The target was the 23S rRNA (pseudouridine(1915)-N(3))-methyltransferase RlmH from a Candidatus Woesearchaeota archaeon.

Target sequence: MRIGMLAVGKVKERFTQEWIDEFLKRLSQYCRIDVDEIKESTPQKEGVEVLRKIKDDDYVIALDIKGKSLGSEQFAQLLKQKTMERHVLFIIGGPDGWSQDVLKRANERISLSAMTFTHQIARMLLLEQIYRAMTILHGGQYHK

Starting minibinder sequence: GHDEAAEMFIRYLKRLKKYFEKGEVSPEMAKQLLAAFYEMYKDAMNEETEELYRELQRLINKKLQ

Computed backbone of the complex, before any changes:
Amino acid sequence: MRIGMLAVGKVKERFTQEWIDEFLKRLSQYCRIDVDEIKESTPQKEGVEVLRKIKDDDYVIALDIKGKSLGSEQFAQLLKQKTMERHVLFIIGGPDGWSQDVLKRANERISLSAMTFTHQIARMLLLEQIYRAMTILHGGQYHK
Amino acid sequence: GHDEAAEMFIRYLKRLKKYFEKGEVSPEMAKQLLAAFYEMYKDAMNEETEELYRELQRLINKKLQ
Repeated sequence: MRIGMLAVGKVKERFTQEWIDEFLKRLSQYCRIDVDEIKESTPQKEGVEVLRKIKDDDYVIALDIKGKSLGSEQFAQLLKQKTMERHVLFIIGGPDGWSQDVLKRANERISLSAMTFTHQIARMLLLEQIYRAMTILHGGQYHK
Repeated sequence: GHDEAAEMFIRYLKRLKKYFEKGEVSPEMAKQLLAAFYEMYKDAMNEETEELYRELQRLINKKLQ
């Protein structure tokens, strides 16, 4: 199982980087996660760069507070199904959101929480949710 | 089962507190991190995590005003 994560901006906090590194290590027993970043700028410039990095057959999931809310079991099934068919790419935008062209390219928009979080915290939430999904799919005891 | 999630929650709450007390995480970032931990682990909450969560919440709020 291969999953891409493409985020605007850099992780600046040591605490956050340590969290991300730990979850990437835990996830390595279940899947390969490719993490990439684009430079923070305007939504228009960020949109051009992200669209250049997206491949035609990528299944693009945009993290969006107004996106579809999924339970942990539903998210696990989404990952299982979509990764069997295509390369799944999560995109995490900057503070001003995505350009309209990026939103039109996205195959789905999902919400990780009703709360608005920074892009650094959104990365943490996504990795934790993927880890939870992997434990559901593989019979781990992380998910209640 | 739930032990792994509760153990991770305790570990991250203690680690966040340590970073916060050392001034290595801003009060604003610590508040957002604590909210994220609650969202991730609220179903694994127990008496120890509740006490740690509330203590850390008070410490952060005191620094914010």

All structures and binding outcomes here are computed predictions, with no experimental measurements behind them.

## Variant 1: Leu16→Gln

Leu16, in the binder's first helix, packed against target Phe15. With Leu16→Gln, predicted binding stayed about where it was. Glutamine only grazed the ring, suggesting that this hydrophobic contact was dispensable. The starting design remained the running best.

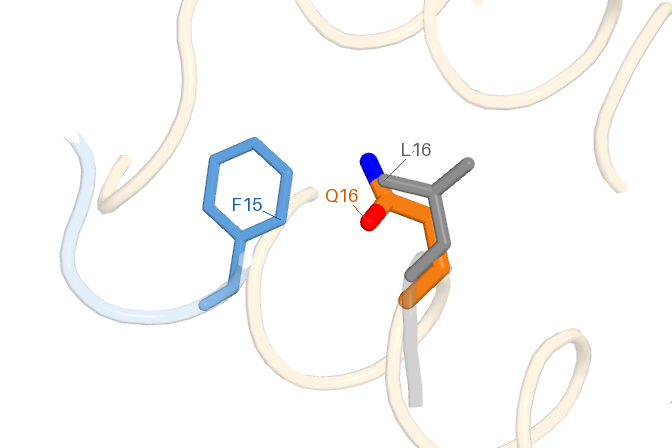
Leu16→Gln beside target Phe15, with the old side chain gray, the new one orange and target residues blue. These views use one predicted model apiece and draw its polar contacts as dashes; the text goes by what most predictions agree on, which may be fewer bonds.

## Variant 2: Leu16→Asp + Phe37→Lys

Binder Leu16 touched target Phe15, while Phe37, in the second helix, lay against target Phe15 and Trp19. This variant was predicted to bind less tightly than the running best and was dropped. The binder shifted, with Asp16 hydrogen-bonding to target Trp19 and Lys37 forming a salt bridge with target Glu128. Placing charges against an aromatic patch probably cost more than these bonds returned.

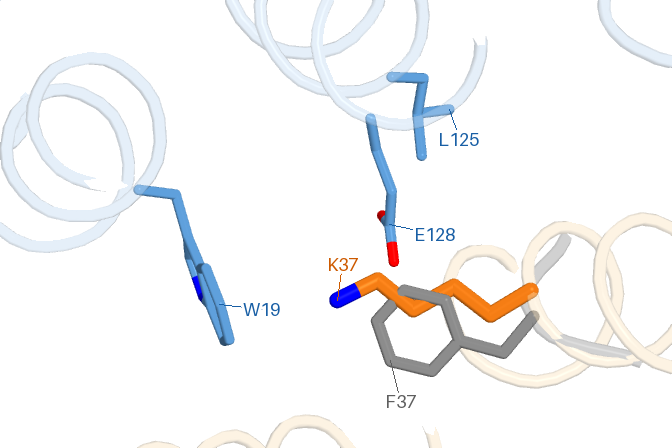
Phe37→Lys near target Trp19, Leu125 and Glu128, with the old binder overlaid on the new pose.

## Variant 3: Glu24→Asp

Glu24, in a binder loop, only brushed target Glu13. Glu24→Asp left predicted potency essentially unchanged and was not kept. The shorter acid remained just as peripheral.

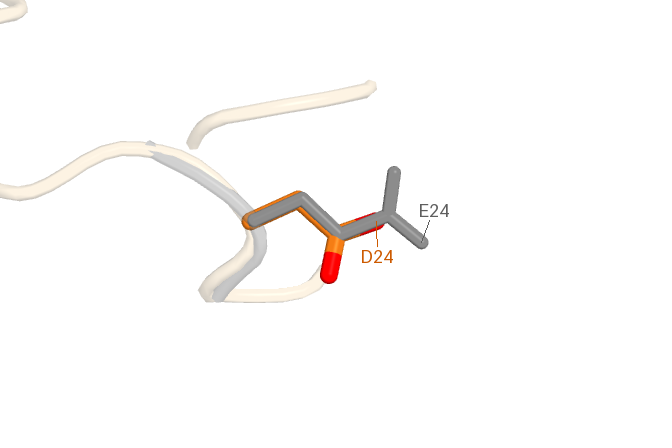
Glu24→Asp, with no target residue close enough to draw.

## Variant 4: Glu24→Leu

The same loop glutamate, at the fringe of target Glu13, became leucine. The variant was predicted to be neither stronger nor weaker and was set aside. Leucine also made little contact, so charge here seemed unimportant.

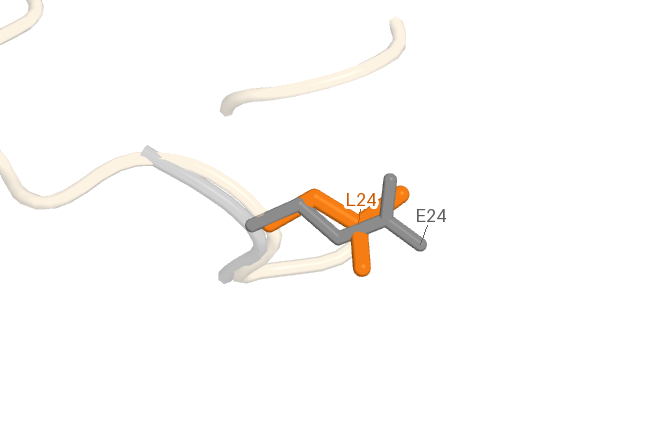
Glu24→Leu, with no target residue near enough to show.

## Variant 5: Met8→Leu

Met8, in the binder's first helix, packed against target Phe23, Arg26 and Tyr142. With Met8→Leu, predicted binding improved, and this became the running best. Leucine retained target Arg26 and Tyr142, while binder Ala35 gained contact with target Phe117. A less flexible, helix-friendly side chain may have settled more readily into this site.

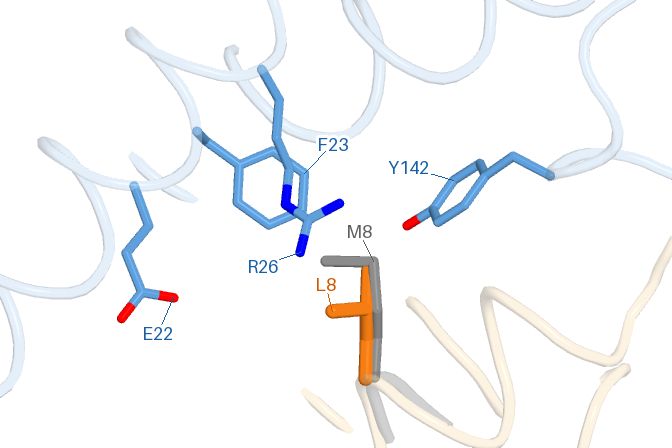
Met8→Leu among target Glu22, Phe23, Arg26 and Tyr142.

## Variant 6: Gly1→Glu

The binder's N-terminal Gly1 shared a backbone hydrogen bond with target Gln141. The Gly1→Glu variant was expected to bind about as tightly as the running best and was not retained. Glu1 made no lasting contact, but a new salt bridge between binder Asp3 and target Lys144 may have compensated.

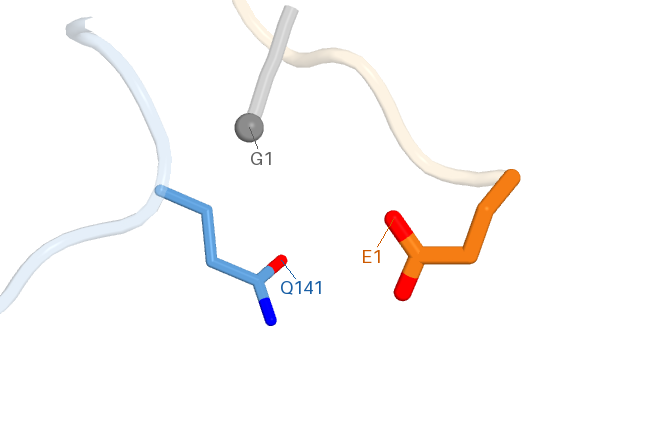
Gly1→Glu near target Gln141, with the old binder overlaid on the new pose.

## Variant 7: Tyr19→Phe

Tyr19, in the binder's first helix, rested on target Arg14 and Phe15 and hydrogen-bonded to target Glu18. Tyr19→Phe made the binder neither more nor less potent in the prediction, so tyrosine stayed. Phenylalanine preserved the packing, suggesting that the hydroxyl added little.

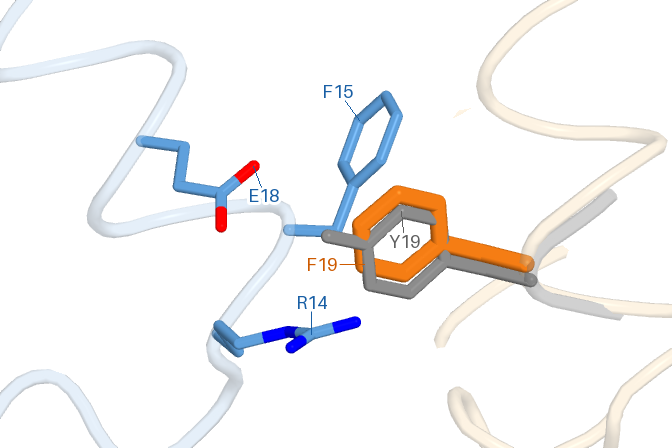
Tyr19→Phe beside target Arg14, Phe15 and Glu18.

## Variant 8: Tyr12→His

Tyr12, in the binder's first helix, packed against target Trp19 and Phe23 and hydrogen-bonded to target Glu22. The histidine variant was computed to be about equally strong and was not adopted. The smaller ring both touched and hydrogen-bonded to target Trp19, perhaps offsetting its lost contacts.

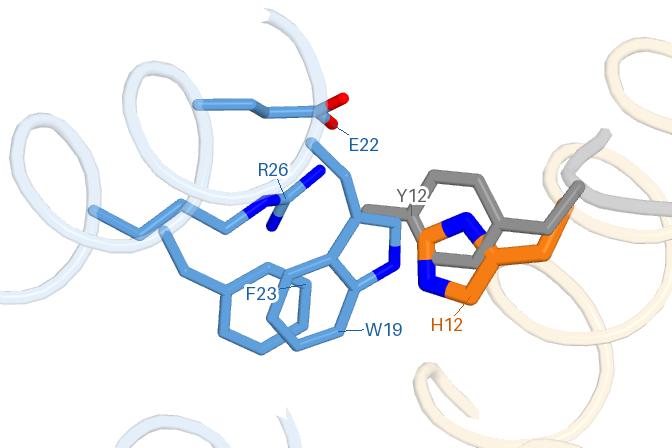
Tyr12→His near target Trp19, Glu22, Phe23 and Arg26.

## Variant 9: Glu39→Val + Tyr41→Phe

In the binder's second helix, Glu39 touched target Met115, while Tyr41 packed against and hydrogen-bonded to target Tyr142. With both mutations, predicted binding got better, and the pair entered the running best. Val39 only skimmed target Ser113 and Phe117, whereas Phe41 packed against both target Trp19 and Tyr142. Binder Arg15 also switched its salt bridge from target Glu22 to Glu18. Less polar side chains may have suited this largely hydrophobic surface, though neither mutation was tested alone.

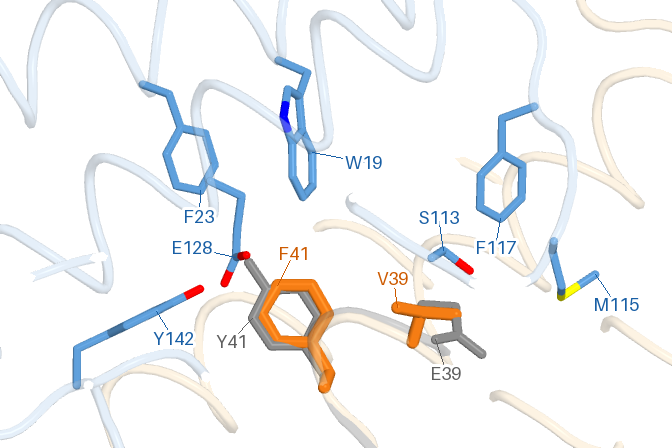
Glu39→Val + Tyr41→Phe near target Trp19, Ser113, Met115, Phe117 and Tyr142.

## Variant 10: Arg11→Lys

Arg11, in the binder's first helix, formed a salt bridge with target Glu22 but lay near the like-charged target Arg26. The Arg11→Lys variant matched the running best in predicted affinity and was not kept. Lysine preserved the bridge and avoided the close like charge, to no evident benefit.

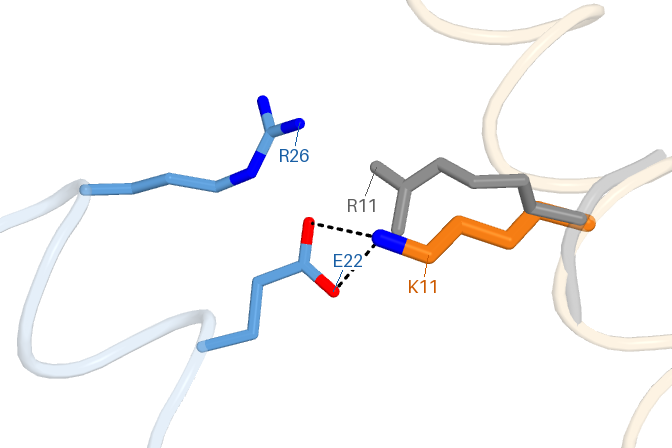
Arg11→Lys near target Glu22 and Arg26.

## Variant 11: Tyr12→Phe + Met40→Ala

Binder Tyr12 contacted target Phe15, Trp19 and Glu22, hydrogen-bonding to the last. Met40, in the second helix, packed against target Trp19, Leu125 and Glu128, and its backbone hydrogen-bonded to target Arg132. The pair left modelled potency about the same and was set aside. Phe12 lost its hydrogen bond but added target Phe23, while Ala40 gave up only target Leu125. Gains and losses may have balanced.

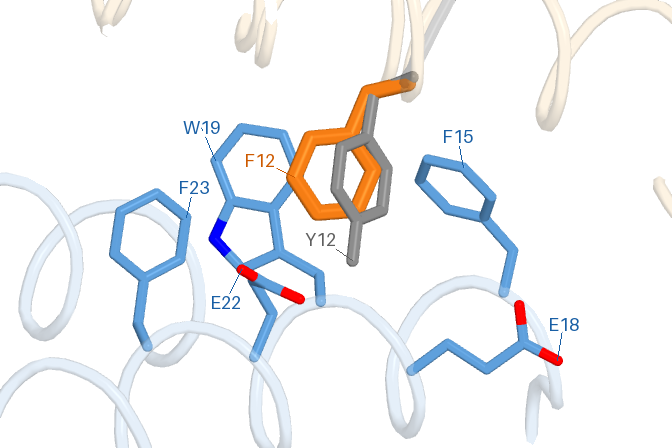
Tyr12→Phe among target Phe15, Glu18, Trp19, Glu22 and Phe23.

## Variant 12: Tyr12→Phe + Ala35→Met

The mutation of binder Tyr12, which touched target Phe15, Trp19 and Glu22, was paired with one at second-helix Ala35, which touched target Met115. This variant was predicted to be the weaker binder and was discarded. Met35 gained no new partner, Phe12 touched only target Trp19 and Phe23, and binder Phe41 lost target Trp19. Looser aromatic packing may explain the decline.

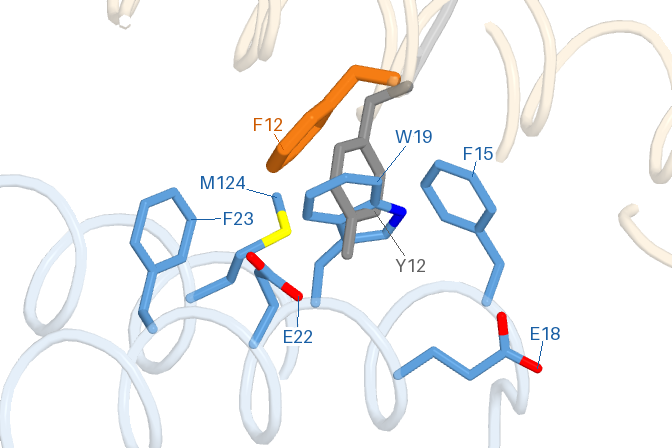
Tyr12→Phe near target Phe15, Trp19, Glu22, Phe23 and Met124.

## Variant 13: Leu33→Ile + Met40→Ala

In the binder's second helix, Leu33 packed against target Phe15, Ile121 and Met124, and Met40 against target Trp19, Leu125 and Glu128. Predicted binding held steady, and the running best stood. Ile33 retained only target Phe15, while Ala40 kept target Glu128 and the backbone bond to target Arg132. New contacts may have compensated: binder Val39 reached target Leu125, and binder Asp43 formed a salt bridge with target Arg132.

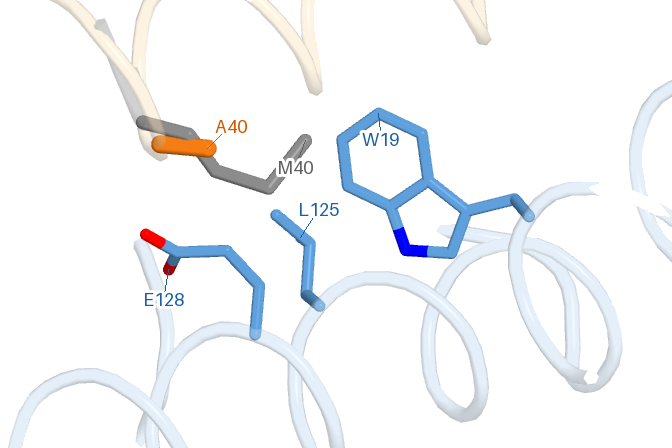
Met40→Ala near target Trp19, Leu125 and Glu128.

## Variant 14: Arg15→Tyr + Met40→Tyr

Arg15, in the binder's first helix, touched target Phe15 and formed a salt bridge with target Glu18; binder Met40 lay against target Trp19, Leu125 and Glu128. This variant was predicted to bind far less tightly and was dropped. Tyr15 replaced the salt bridge with a hydrogen bond. Tyr40 left target Trp19 and Glu128 for Leu112 and Gln129, hydrogen-bonding to the Leu112 backbone. A poorly fitting ring at position 40, the lost charge at 15, or both could have been responsible.

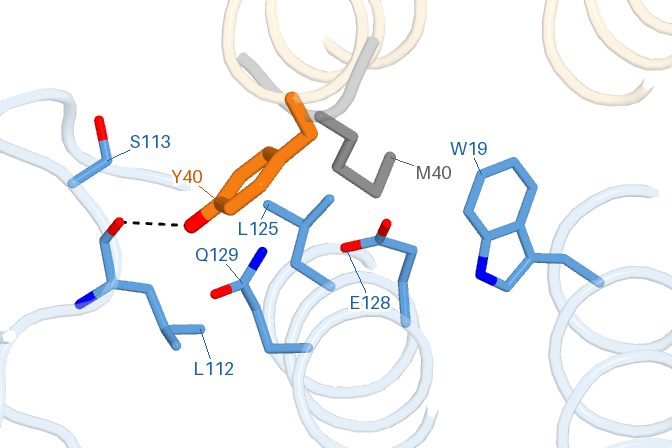
Met40→Tyr among target Trp19, Leu112, Leu125, Glu128 and Gln129.

## Variant 15: Arg11→Lys + Arg15→Lys

Binder Arg11 and Arg15 formed salt bridges with target Glu22 and Glu18, respectively. The two lysines left expected potency much as it was and were not carried forward. Both bridges survived, suggesting that either basic side chain could serve.

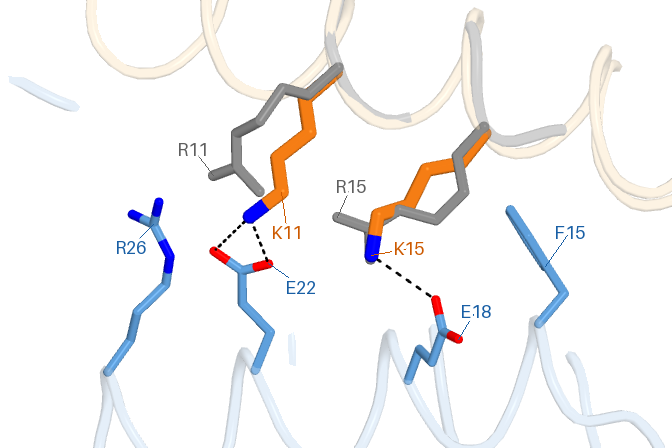
Arg11→Lys + Arg15→Lys near target Phe15, Glu18, Glu22 and Arg26.

## Variant 16: Ala35→Met

Binder Ala35, which touched target Met115, was mutated alone. The variant was predicted to be neither stronger nor weaker, and alanine stayed. Methionine simply kept the same partner. Since Tyr12→Phe had also been tolerated alongside Met40→Ala, the decline in variant 12 may have depended on the combination.

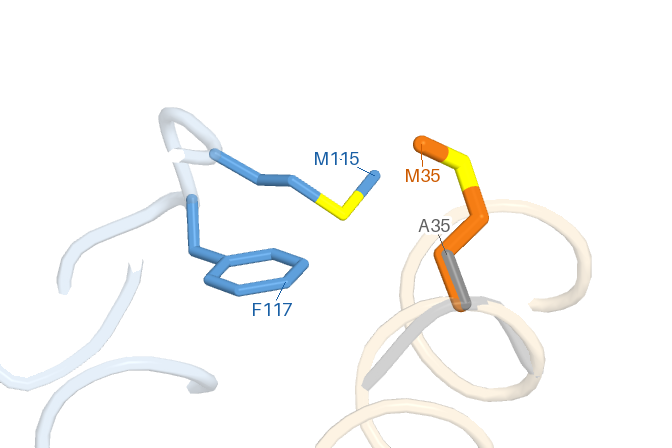
Ala35→Met beside target Met115 and Phe117.

## Variant 17: Arg11→Lys + Phe37→Ile

Binder Arg11 paired with target Glu22, and binder Phe37 packed against target Phe15 and Trp19. With these mutations, computed binding stayed level, and neither was kept. Lys11 held the salt bridge and Ile37 touched both rings, suggesting that a nonaromatic hydrophobic residue could fill this site.

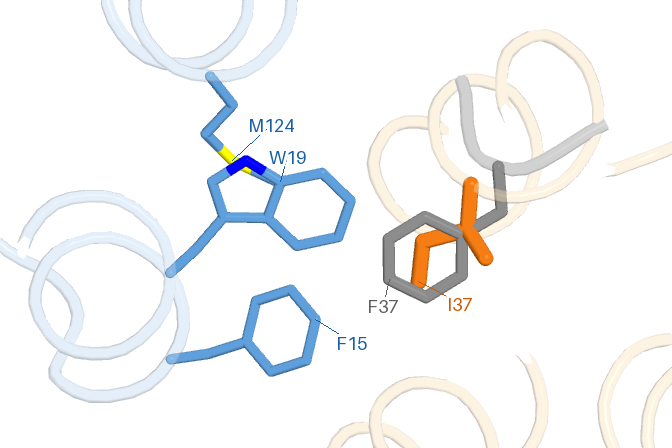
Phe37→Ile near target Phe15, Trp19 and Met124.

## Variant 18: Phe37→Leu + Phe41→Tyr

Binder Phe37 touched target Phe15 and Trp19, while binder Phe41 touched target Trp19 and Tyr142. This variant was predicted to bind about as tightly as the running best and was not adopted. Leu37 retained only target Trp19. Tyr41 kept both partners and restored the hydrogen bond to target Tyr142, casting doubt on hydroxyl removal as the sole source of the gain in variant 9.

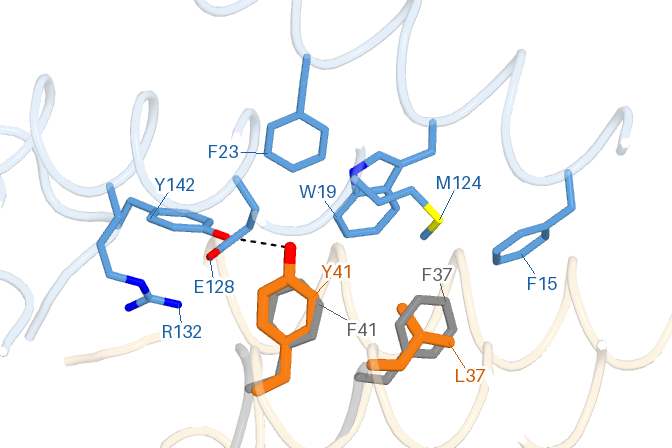
Phe37→Leu + Phe41→Tyr near target Phe15, Trp19, Phe23 and Tyr142.

## Final design and target preferences

The overall best was variant 9, carrying Met8→Leu + Glu39→Val + Tyr41→Phe. It was predicted to bind far better than the starting design, with a confidently modelled interface.

Final sequence: GHDEAAELFIRYLKRLKKYFEKGEVSPEMAKQLLAAFYVMFKDAMNEETEELYRELQRLINKKLQ

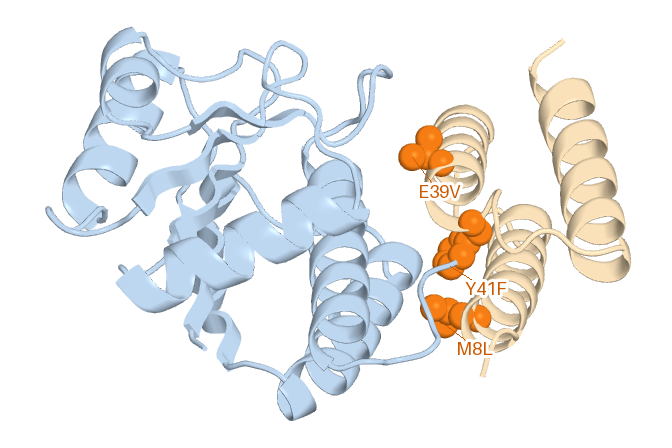
The final complex, with the target pale blue, the binder pale orange and the mutated side chains as orange spheres.

The predictions favored a hydrophobic face spanning both binder helices. Leucine was preferred to methionine at binder position 8, against target Phe23 and Arg26. Rings at binder positions 12, 19 and 41 and hydrophobic residues at 33 and 37 covered target Phe15, Trp19, Ile121, Met124 and Tyr142, with the tyrosine hydroxyls apparently optional. Valine at 39 was favored together with phenylalanine at 41. Binder position 40 accepted methionine or, in paired mutations, alanine, both retaining the backbone bond to target Arg132.

Along the polar edge, the predictions supported arginine or lysine at binder positions 11 and 15, facing target Glu22 and Glu18. Binder Glu4 paired with target Arg26 but was never varied, and mutations at binder positions 1 and 24 offered nothing. The combinations to avoid, according to the predictions, were charges at 16 and 37, phenylalanine at 12 with methionine at 35, and above all tyrosines at 15 and 40.